# Fitting a minibinder to a clostridial ABC transporter protein

A phenylalanine stands out from a helix of the target, where several binder side chains gather around it, with a loop on one side and charged residues nearby. The target is an ABC transporter domain-containing protein from Clostridia, possibly just one domain of it, and the binder is a 69-residue helical miniprotein.

Target sequence: MLLIKHLYHKYTREFYALYDVNMEVADGERVALVGADDSGKTSLLRIISKLEKPSKGEVYLKDRPLRKVNFRSDINAGYVPATPVFLENKTVYENLKFILSERKISPMEIESKINEAIIDFSLEKIKDEKISNLTVEEKYILSLIRLTFRKLDFLMVDNIFEHLSEFYIEIIEELINRLVGPNTTLLLATTDEKIADRFCKRKIYFKSGSIVSPNEYAE

Starting binder: MEELSAEEFQEFAEALYIKSMEGAGEKFLKYYGLTWEEFKKEIKKYSEKYPDFSDAFENYLELIEKFLE

Structure prediction before any mutation:
């Protein structure tokens, strides 16, 4: 799925966000990026999602240069940033309808998909709440629910587990397991090794913009 | 659309890109009172006003164009 060769990224002339990163992720693999805040995990996900261009190095998705990949027509990708994007002055229901509105499906099918999601994910109490009134946990859950409306080849998740109760982590786990089928690749950034072990089979450790060994990370 | 800082405009463009990946880019623009053509003009305006951000802003234009055109 992913191949990264000698990747560098500078925020300033004197500061590397990423320094000589080399890694690969196989199709259908679940991989965690583990590191402290500002270790480079977010910068790496932003580069893979194409939000930032790297200073140097090569990124390939399915053996194609990243710049030539369309995340809908070539590789159906999902990206969950640490701060999810919503229409904040609109309700939960309206935000779900919004995601489905550009598809060529009937108003009755849109209504059916939304009502199914409301029931499946127990949204009855909050469906008419404005997003601005939701807790951060509810926003994380809703950001994942929106992705269930389409099949994904590749899912990137940026550190959505901070300060969550076990109750919310279980709900997110169910959602990710639904989104990440046997042919779906997961790249999950977290500060928490317990989360990494729970969601992923392989860990890649980041420290100060570089990949480090597990022993060096533990220091 | 009100006058934004370079950083605020960057956040908006990133949000639009994320929504475009989700298949909702045009609706997101409409919510903020913009057409795609108007947004392209805003990218050019902010790129000229904030040269340090111009590479980032042109990158967003290229990315979103592939979803909305």
């Amino acid at each position: 799925m992913l191949l990264i060769k000698h990747l560098y990224h500078k925020y300033t002339r004197e500061f590397y966000a990423l320094y000589d990163v080399n890694m690969e992720v196989a199709d259908g693999e679940r991989v965690a990026l583990v590191g402290a805040d500002d270790s480079g995990k977010t910068s790496l996900l932003r580069i893979i999602s194409k939000l930032e261009k790297p200073s140097k190095g090569e990124v390939y998705l399915k053996d194609r240069p990243l710049r030539k990949v369309n995340f809908r027509s070539d590789i159906n990708a999902g990206y969950v940033p640490a701060t999810p994007v919503f229409l904040e002055n609109k309700t939960v229901y309206e935000n779900l309808k919004f995601i489905l509105s550009e598809r060529k499906i009937s108003p009755m099918e849109i209504e059916s998909k939304i009502n199914e999601a409301i029931i499946d994910f127990s949204l009855e109490k909050i469906k008419d709440e404005k997003i601005s009134n939701l807790t951060v946990e509810e926003k994380y859950i809703l950001s994942l629910i929106r992705l269930t409306f389409r099949k994904l080849d590749f899912l990137m998740v940026d550190n959505i587990f901070e300060h969550l109760s076990e109750f919310y982590i279980e709900i997110i786990e169910e959602l990710i397991n639904r989104l990440v089928g046997p042919n779906t690749t997961l790249l999950l950034a977290t500060t928490d090794e317990k989360i990494a072990d729970r969601f992923c089979k392989r860990k890649i450790y980041f420290k100060s913009g570089s990949i480090v060994s597990p022993n060096e990370y533990a220091e | 659309m009100e006058e934004l800082s370079a950083e605020e405009f960057q956040e908006f463009a990133e949000a639009l890109y994320i929504k475009s990946m989700e298949g909702a880019g045009e609706k997101f623009l409409k919510y903020y009172g913009l057409t795609w053509e108007e947004f392209k003009k805003e990218i050019k305006k902010y790129s000229e006003k904030y040269p340090d951000f111009s590479d980032a802003f042109e990158n967003y234009l290229e990315l979103i164009e592939k979803f909305l055109e």

Nothing here is measured in a lab: the structures are predicted, and each outcome reflects how a model rates the interface. Every step makes one or more substitutions in the binder and is compared with the reference, the best design so far, which at first is the starting binder.

## Step 1: Y31→I

On binder helix 2, Y31 rests against the target's L87 and K90. What does a branched, nonpolar isoleucine do there?

It scores below the reference. I31 keeps target L87 but trades K90 for F98, which suggests that a purely hydrophobic side chain suits this partly polar spot less well.

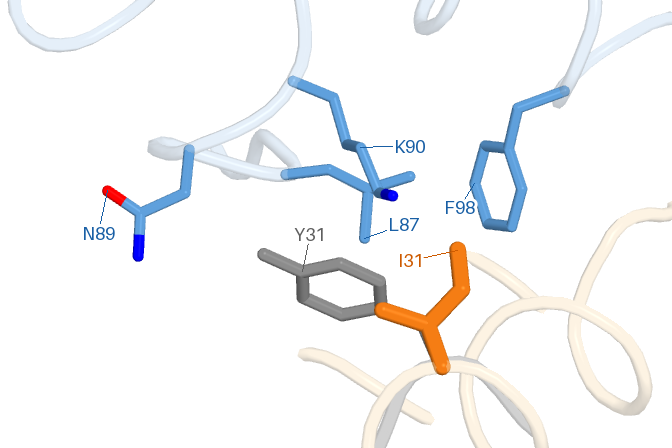
Y31→I near target L87, K90 and F98, with the old side chain gray, the new one orange and target residues blue. In every panel, a dashed line is a polar contact in that particular model; some don't hold up in repeat predictions, and the text doesn't count them.

## Step 2: Y60→G

Y60, on binder helix 4, only grazes target R46 and L51. What happens without its side chain?

Computed binding goes down. G60 makes no lasting contact, and although binder Y17 now reaches target K50, binder N59 loses its hydrogen bond to the K50 backbone. The tyrosine may position its neighbors, and flexible glycine may also loosen the helix.

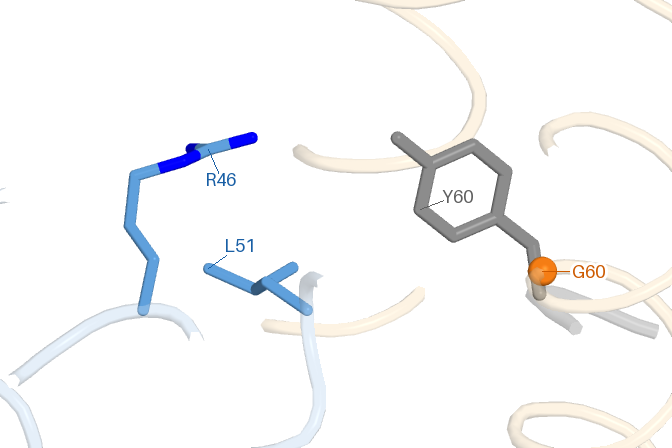
Y60→G with target R46 and L51.

## Step 3: Y31→N

How does a small, polar asparagine compare with binder Y31 against target L87 and K90?

The two score about level, and the reference stands. N31 touches only L87, so neither the ring nor the K90 contact appears essential. A neutral side chain with a polar end may be enough.

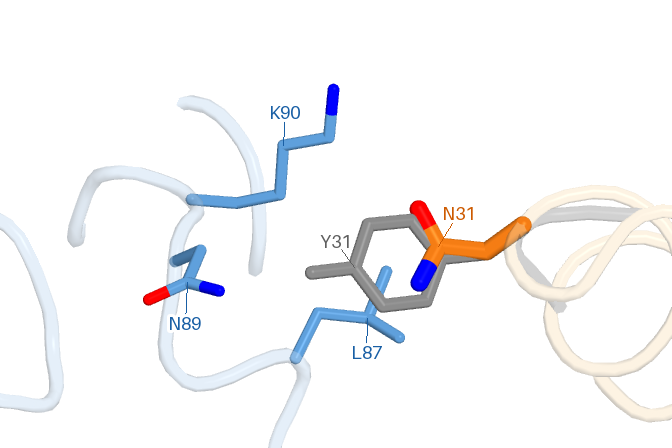
Y31→N with target L87, N89 and K90.

## Step 4: Y60→W

Given binder Y60's light contact with target R46 and L51, what does a larger ring do?

This design scores below the reference. W60 settles against L51, but the bond from binder N59 to the target's K50 backbone disappears, as it does with glycine. Tyrosine's size may be what keeps that region aligned.

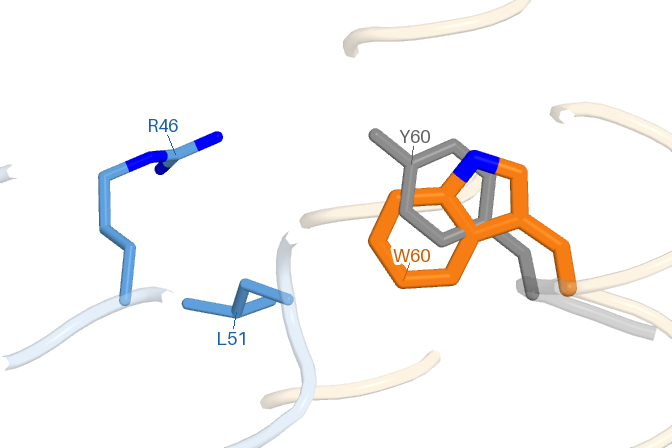
Y60→W with target R46 and L51.

## Step 5: F28→Y

F28, on binder helix 2, nestles among target V85, L87 and F98. What is the effect of adding a hydroxyl?

Computed binding holds roughly steady, so F28 stays. Y28 keeps the same partners, and binder K27 gains a hydrogen bond to target S101. The shared aromatic ring probably does the work.

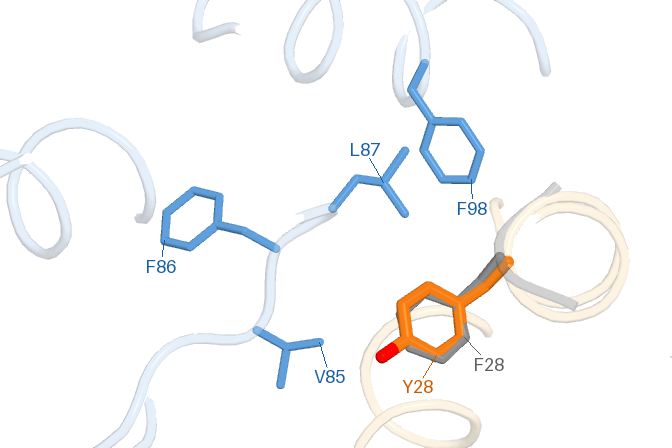
F28→Y with target V85, L87 and F98.

## Step 6: E14→L

E14, on binder helix 1, forms a salt bridge with target R46 and leans on L51. How does leucine fare?

It scores far below the reference, and the model can no longer place the binder with confidence. Leucine could offer nonpolar contact but cannot pair with arginine, so the salt bridge is likely an anchor.

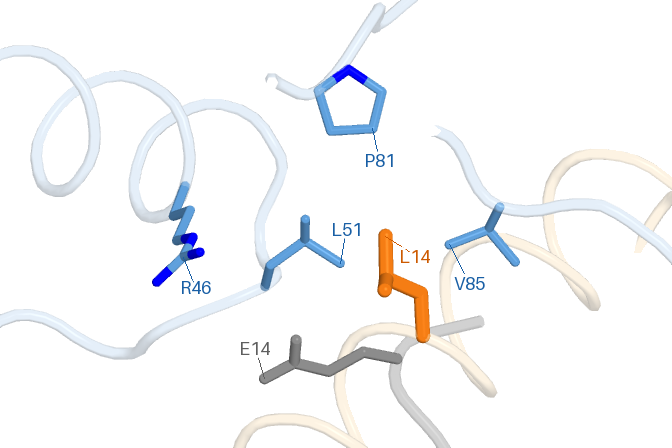
E14→L with target R46, L51, P81 and V85.

## Step 7: E22→A

Further along helix 1, binder E22 lies against target I99 and pairs with R146. What follows from trimming it to alanine?

Computed binding drops steeply, leaving no reliable picture of the complex. Alanine gives up both the reach and the negative charge, and either loss could be responsible.

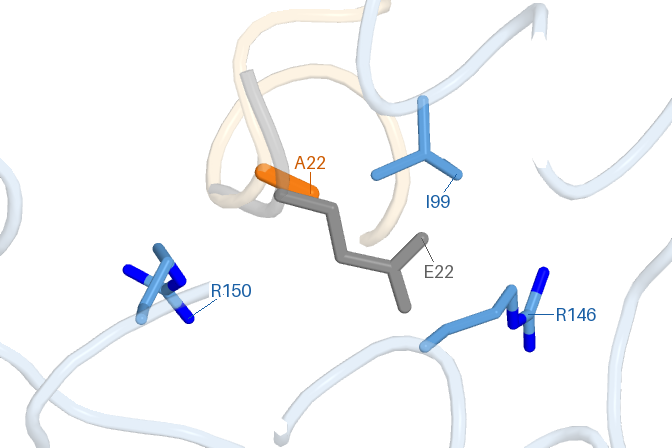
E22→A with target I99, R146 and R150.

## Step 8: Y31→K

What if a lysine takes over from binder Y31 beside target L87 and K90?

The design scores far below the reference, with no trustworthy binding arrangement. Since neutral asparagine is tolerated here, repulsion from K90 is a plausible cause.

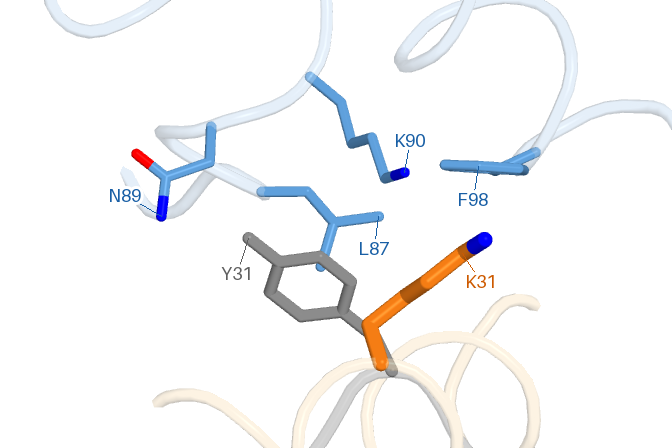
Y31→K with target L87, N89, K90 and F98.

## Step 9: L63→F

L63, on binder helix 4, sits against target K50. How does a bulkier phenylalanine compare?

Computed binding goes down. F63 touches target K50 and K53, binder Y17 adds contact with target S49 and K50, and binder N59 hydrogen-bonds to K53 while letting go of the K50 backbone. That backbone bond, also lost in both Y60 variants, may be worth more than the extra packing.

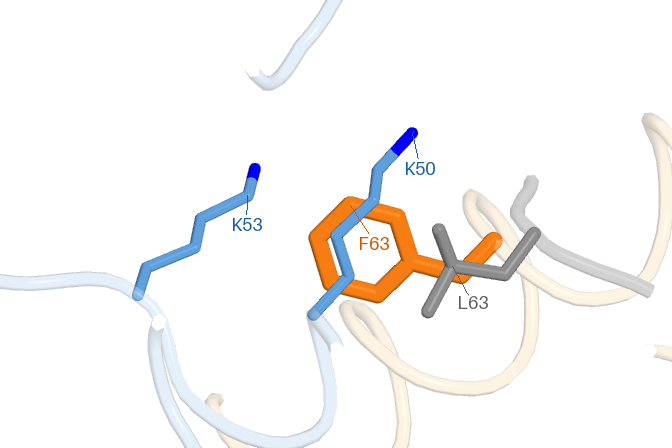
L63→F with target K50 and K53.

## Step 10: E22→Y

Binder E22 meets target I99 and R146. What does a large, uncharged tyrosine do in its place?

It lands far below the reference, and the binder's placement becomes uncertain. With a small and a large neutral residue faring equally badly, the lost salt bridge is the simplest explanation.

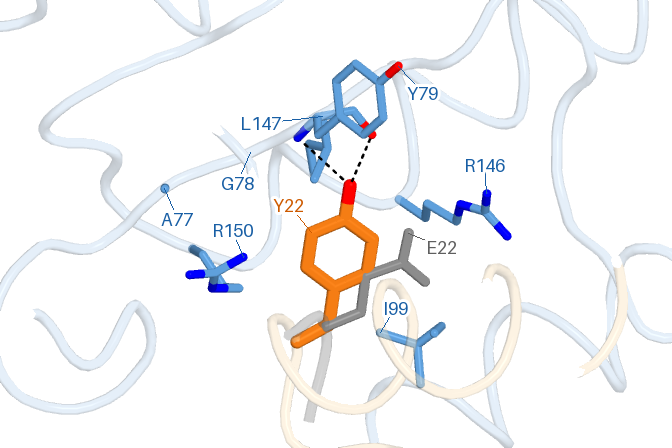
Y79, I99, R146 and R150 of the target around the binder's E22→Y.

## Step 11: E26→H

E26, on binder helix 2, hydrogen-bonds to target E102 through its backbone. What changes with histidine?

Computed binding is about the same, and the substitution is not kept. H26 makes the same bond, while binder K27 slips off target S101. A main-chain contact probably leaves the side chain fairly free to vary.

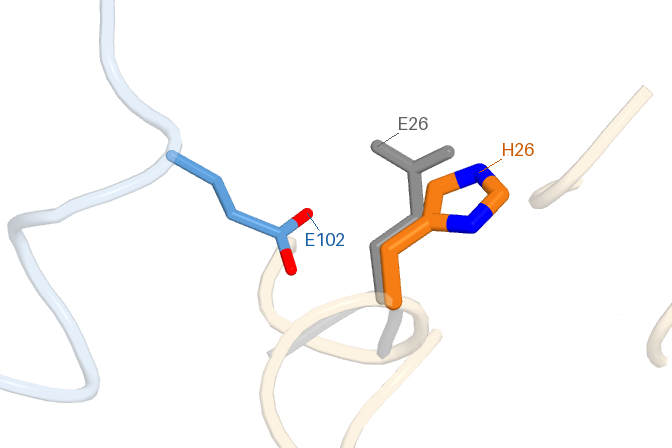
E26→H with target E102.

## Step 12: K66→E

K66, on binder helix 4, lies near the like-charged K50 of the target. What does reversing its charge do?

The design scores above the reference and replaces it. E66 forms a salt bridge with K50, and binder N59 adds hydrogen bonds to target R67 and the backbone of target L51. Turning repulsion into attraction likely helps this helix seat itself.

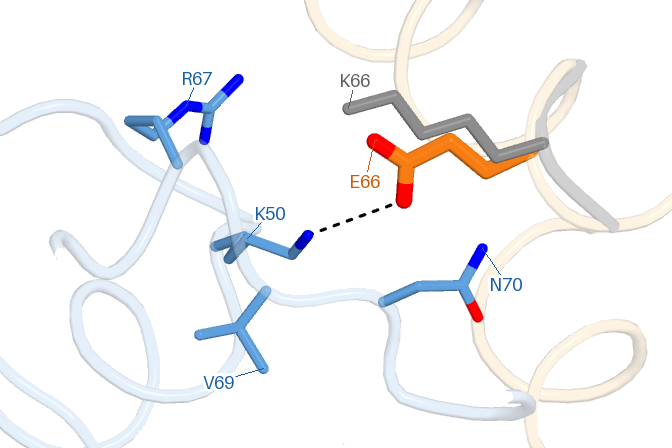
K66→E with target K50, R67 and N70.

## Step 13: Y31→I + E66→T

Binder Y31 touches target L87 and K90, and binder E66 now pairs with target K50. How do isoleucine and threonine perform together?

Computed binding goes down. I31 again swaps target K90 for F98, while T66 has a backbone hydrogen bond to target N70 and no salt bridge. Losing the charge pair may hurt, but Y31→I is unfavorable alone in step 1, so threonine's share is unclear.

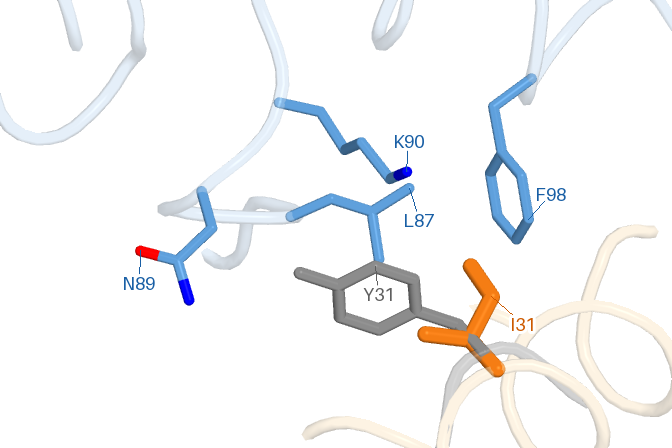
The Y31→I substitution with target L87, K90 and F98.

## Step 14: M21→Y

M21, on binder helix 1, fits against target F71 and A77, and its backbone hydrogen-bonds to target R150. What does tyrosine do here?

It scores below the reference. Y21 keeps F71 and A77 and reaches target G78 and Y79, but the R150 bond goes. Binder A24 also leaves target I99, and binder F67 loses its backbone bond to target R72. The rigid ring may push the binder out of position where methionine can bend.

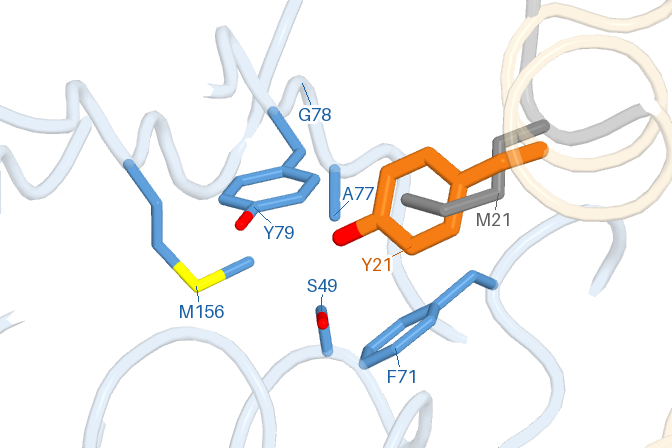
M21→Y with target F71, A77, G78 and Y79.

## Step 15: K27→E + S47→A

K27, on binder helix 2, lies along target F98, S101 and E102, with a backbone bond to E102. S47, on binder helix 3, has no regular target partner. What comes of changing both?

Computed binding goes up, and this becomes the reference. E27 keeps the lysine's contacts, and A47 stays off the interface. Binder K19 gains contact with target F98, and binder E66 a backbone bond to target N70. The contacts at the changed positions do not explain the gain, and neither substitution can be credited alone.

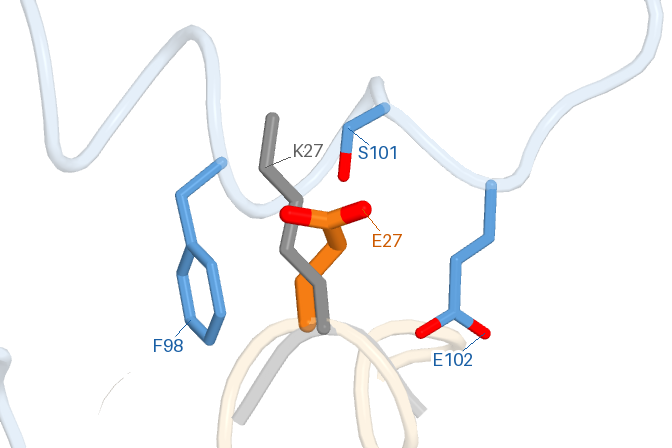
The K27→E substitution with target F98, S101 and E102.

## Step 16: Y31→I

In the updated reference, binder Y31 still rests on target L87 and K90. How does isoleucine do in this setting?

It scores below the reference. I31 shifts from target K90 to F98 as before, and binder F28 loses touch with target V85. The repeated result suggests a mismatch local to this position.

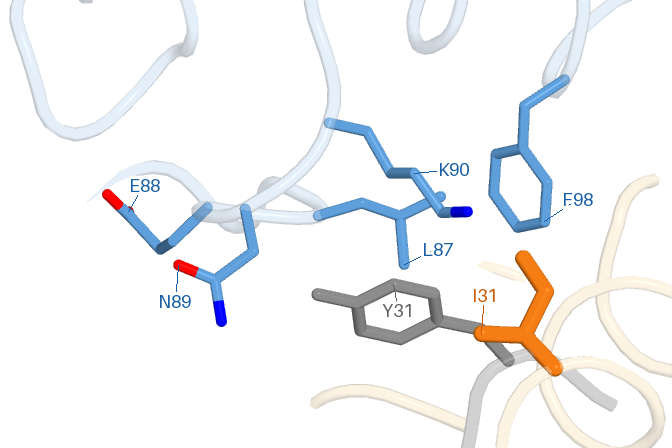
Y31→I with target L87, N89, K90 and F98.

## Step 17: A24→L

A24, on binder helix 2, tucks against target F98 and I99. What does a longer nonpolar side chain do?

Computed binding falls sharply. L24 keeps both partners and binder Y31 reaches target N89, but binder K19 comes off F98, binder E22 comes off I99, and binder G25 loses its backbone bond to target E102. Leucine probably wedges apart surfaces that alanine lets close.

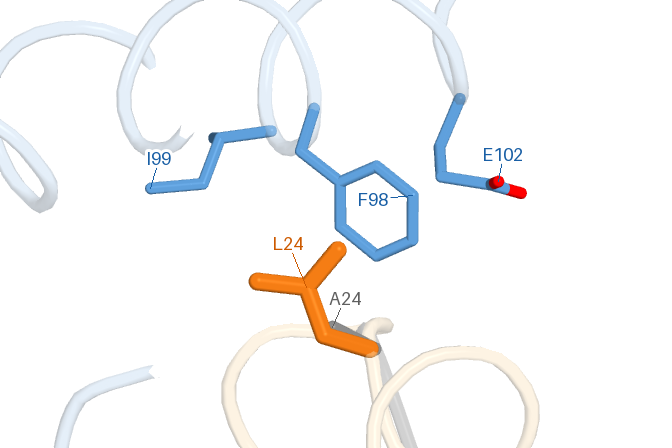
A24→L with target F98, I99 and E102.

## Step 18: K19→L

K19, on binder helix 1, touches target V85 and F98, hydrogen-bonds to the V85 backbone and sits near the positive R146. How does leucine compare?

It scores above the reference and is kept. L19 retains V85 and F98 without the hydrogen bond. Binder I18, M21 and E22 gain contact with target P81, Y79 and L147 respectively, while E22 leaves target I99 and binder F28 leaves V85. Leucine likely suits this hydrophobic patch and relieves repulsion from R146.

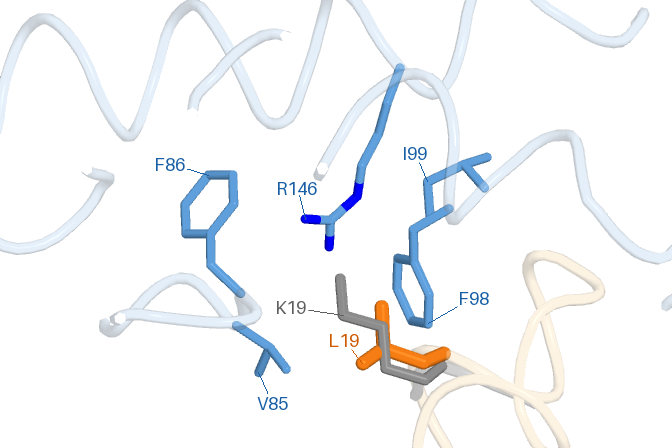
K19→L with target V85, F98 and R146.

## What this target wants

The best design carries K19→L + K27→E + S47→A + K66→E. It scores far above the starting binder, with a confidently predicted interface.

Final binder: MEELSAEEFQEFAEALYILSMEGAGEEFLKYYGLTWEEFKKEIKKYAEKYPDFSDAFENYLELIEEFLE

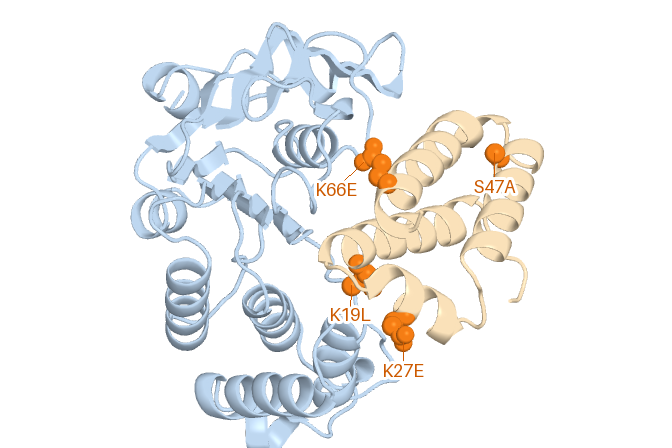
The final complex, with the target pale blue, the binder pale orange and the side chains that differ from the start as orange spheres.

The predictions favor acidic binder residues facing the target's positive charges: E14 with R46, E22 with R146 and E66 with K50. Binder E62 also pairs with target R67, though it is never varied.

Around target V85, L87 and F98, they favor leucine at binder position 19, an aromatic ring at 28 and a small alanine at 24. Flexible methionine is preferred to tyrosine at 21. Position 31 accepts tyrosine or asparagine, while 26 tolerates histidine. On helix 4, Y60 and L63 appear to preserve the bond from binder N59 to the target's K50 backbone.

The predictions disfavor neutral replacements at binder positions 14 and 22, lysine at 19, 31 or 66, isoleucine at 31 and glycine at 60. They also disfavor added bulk at 21, 24, 60 and 63, where a larger side chain comes at the expense of its neighbors' contacts.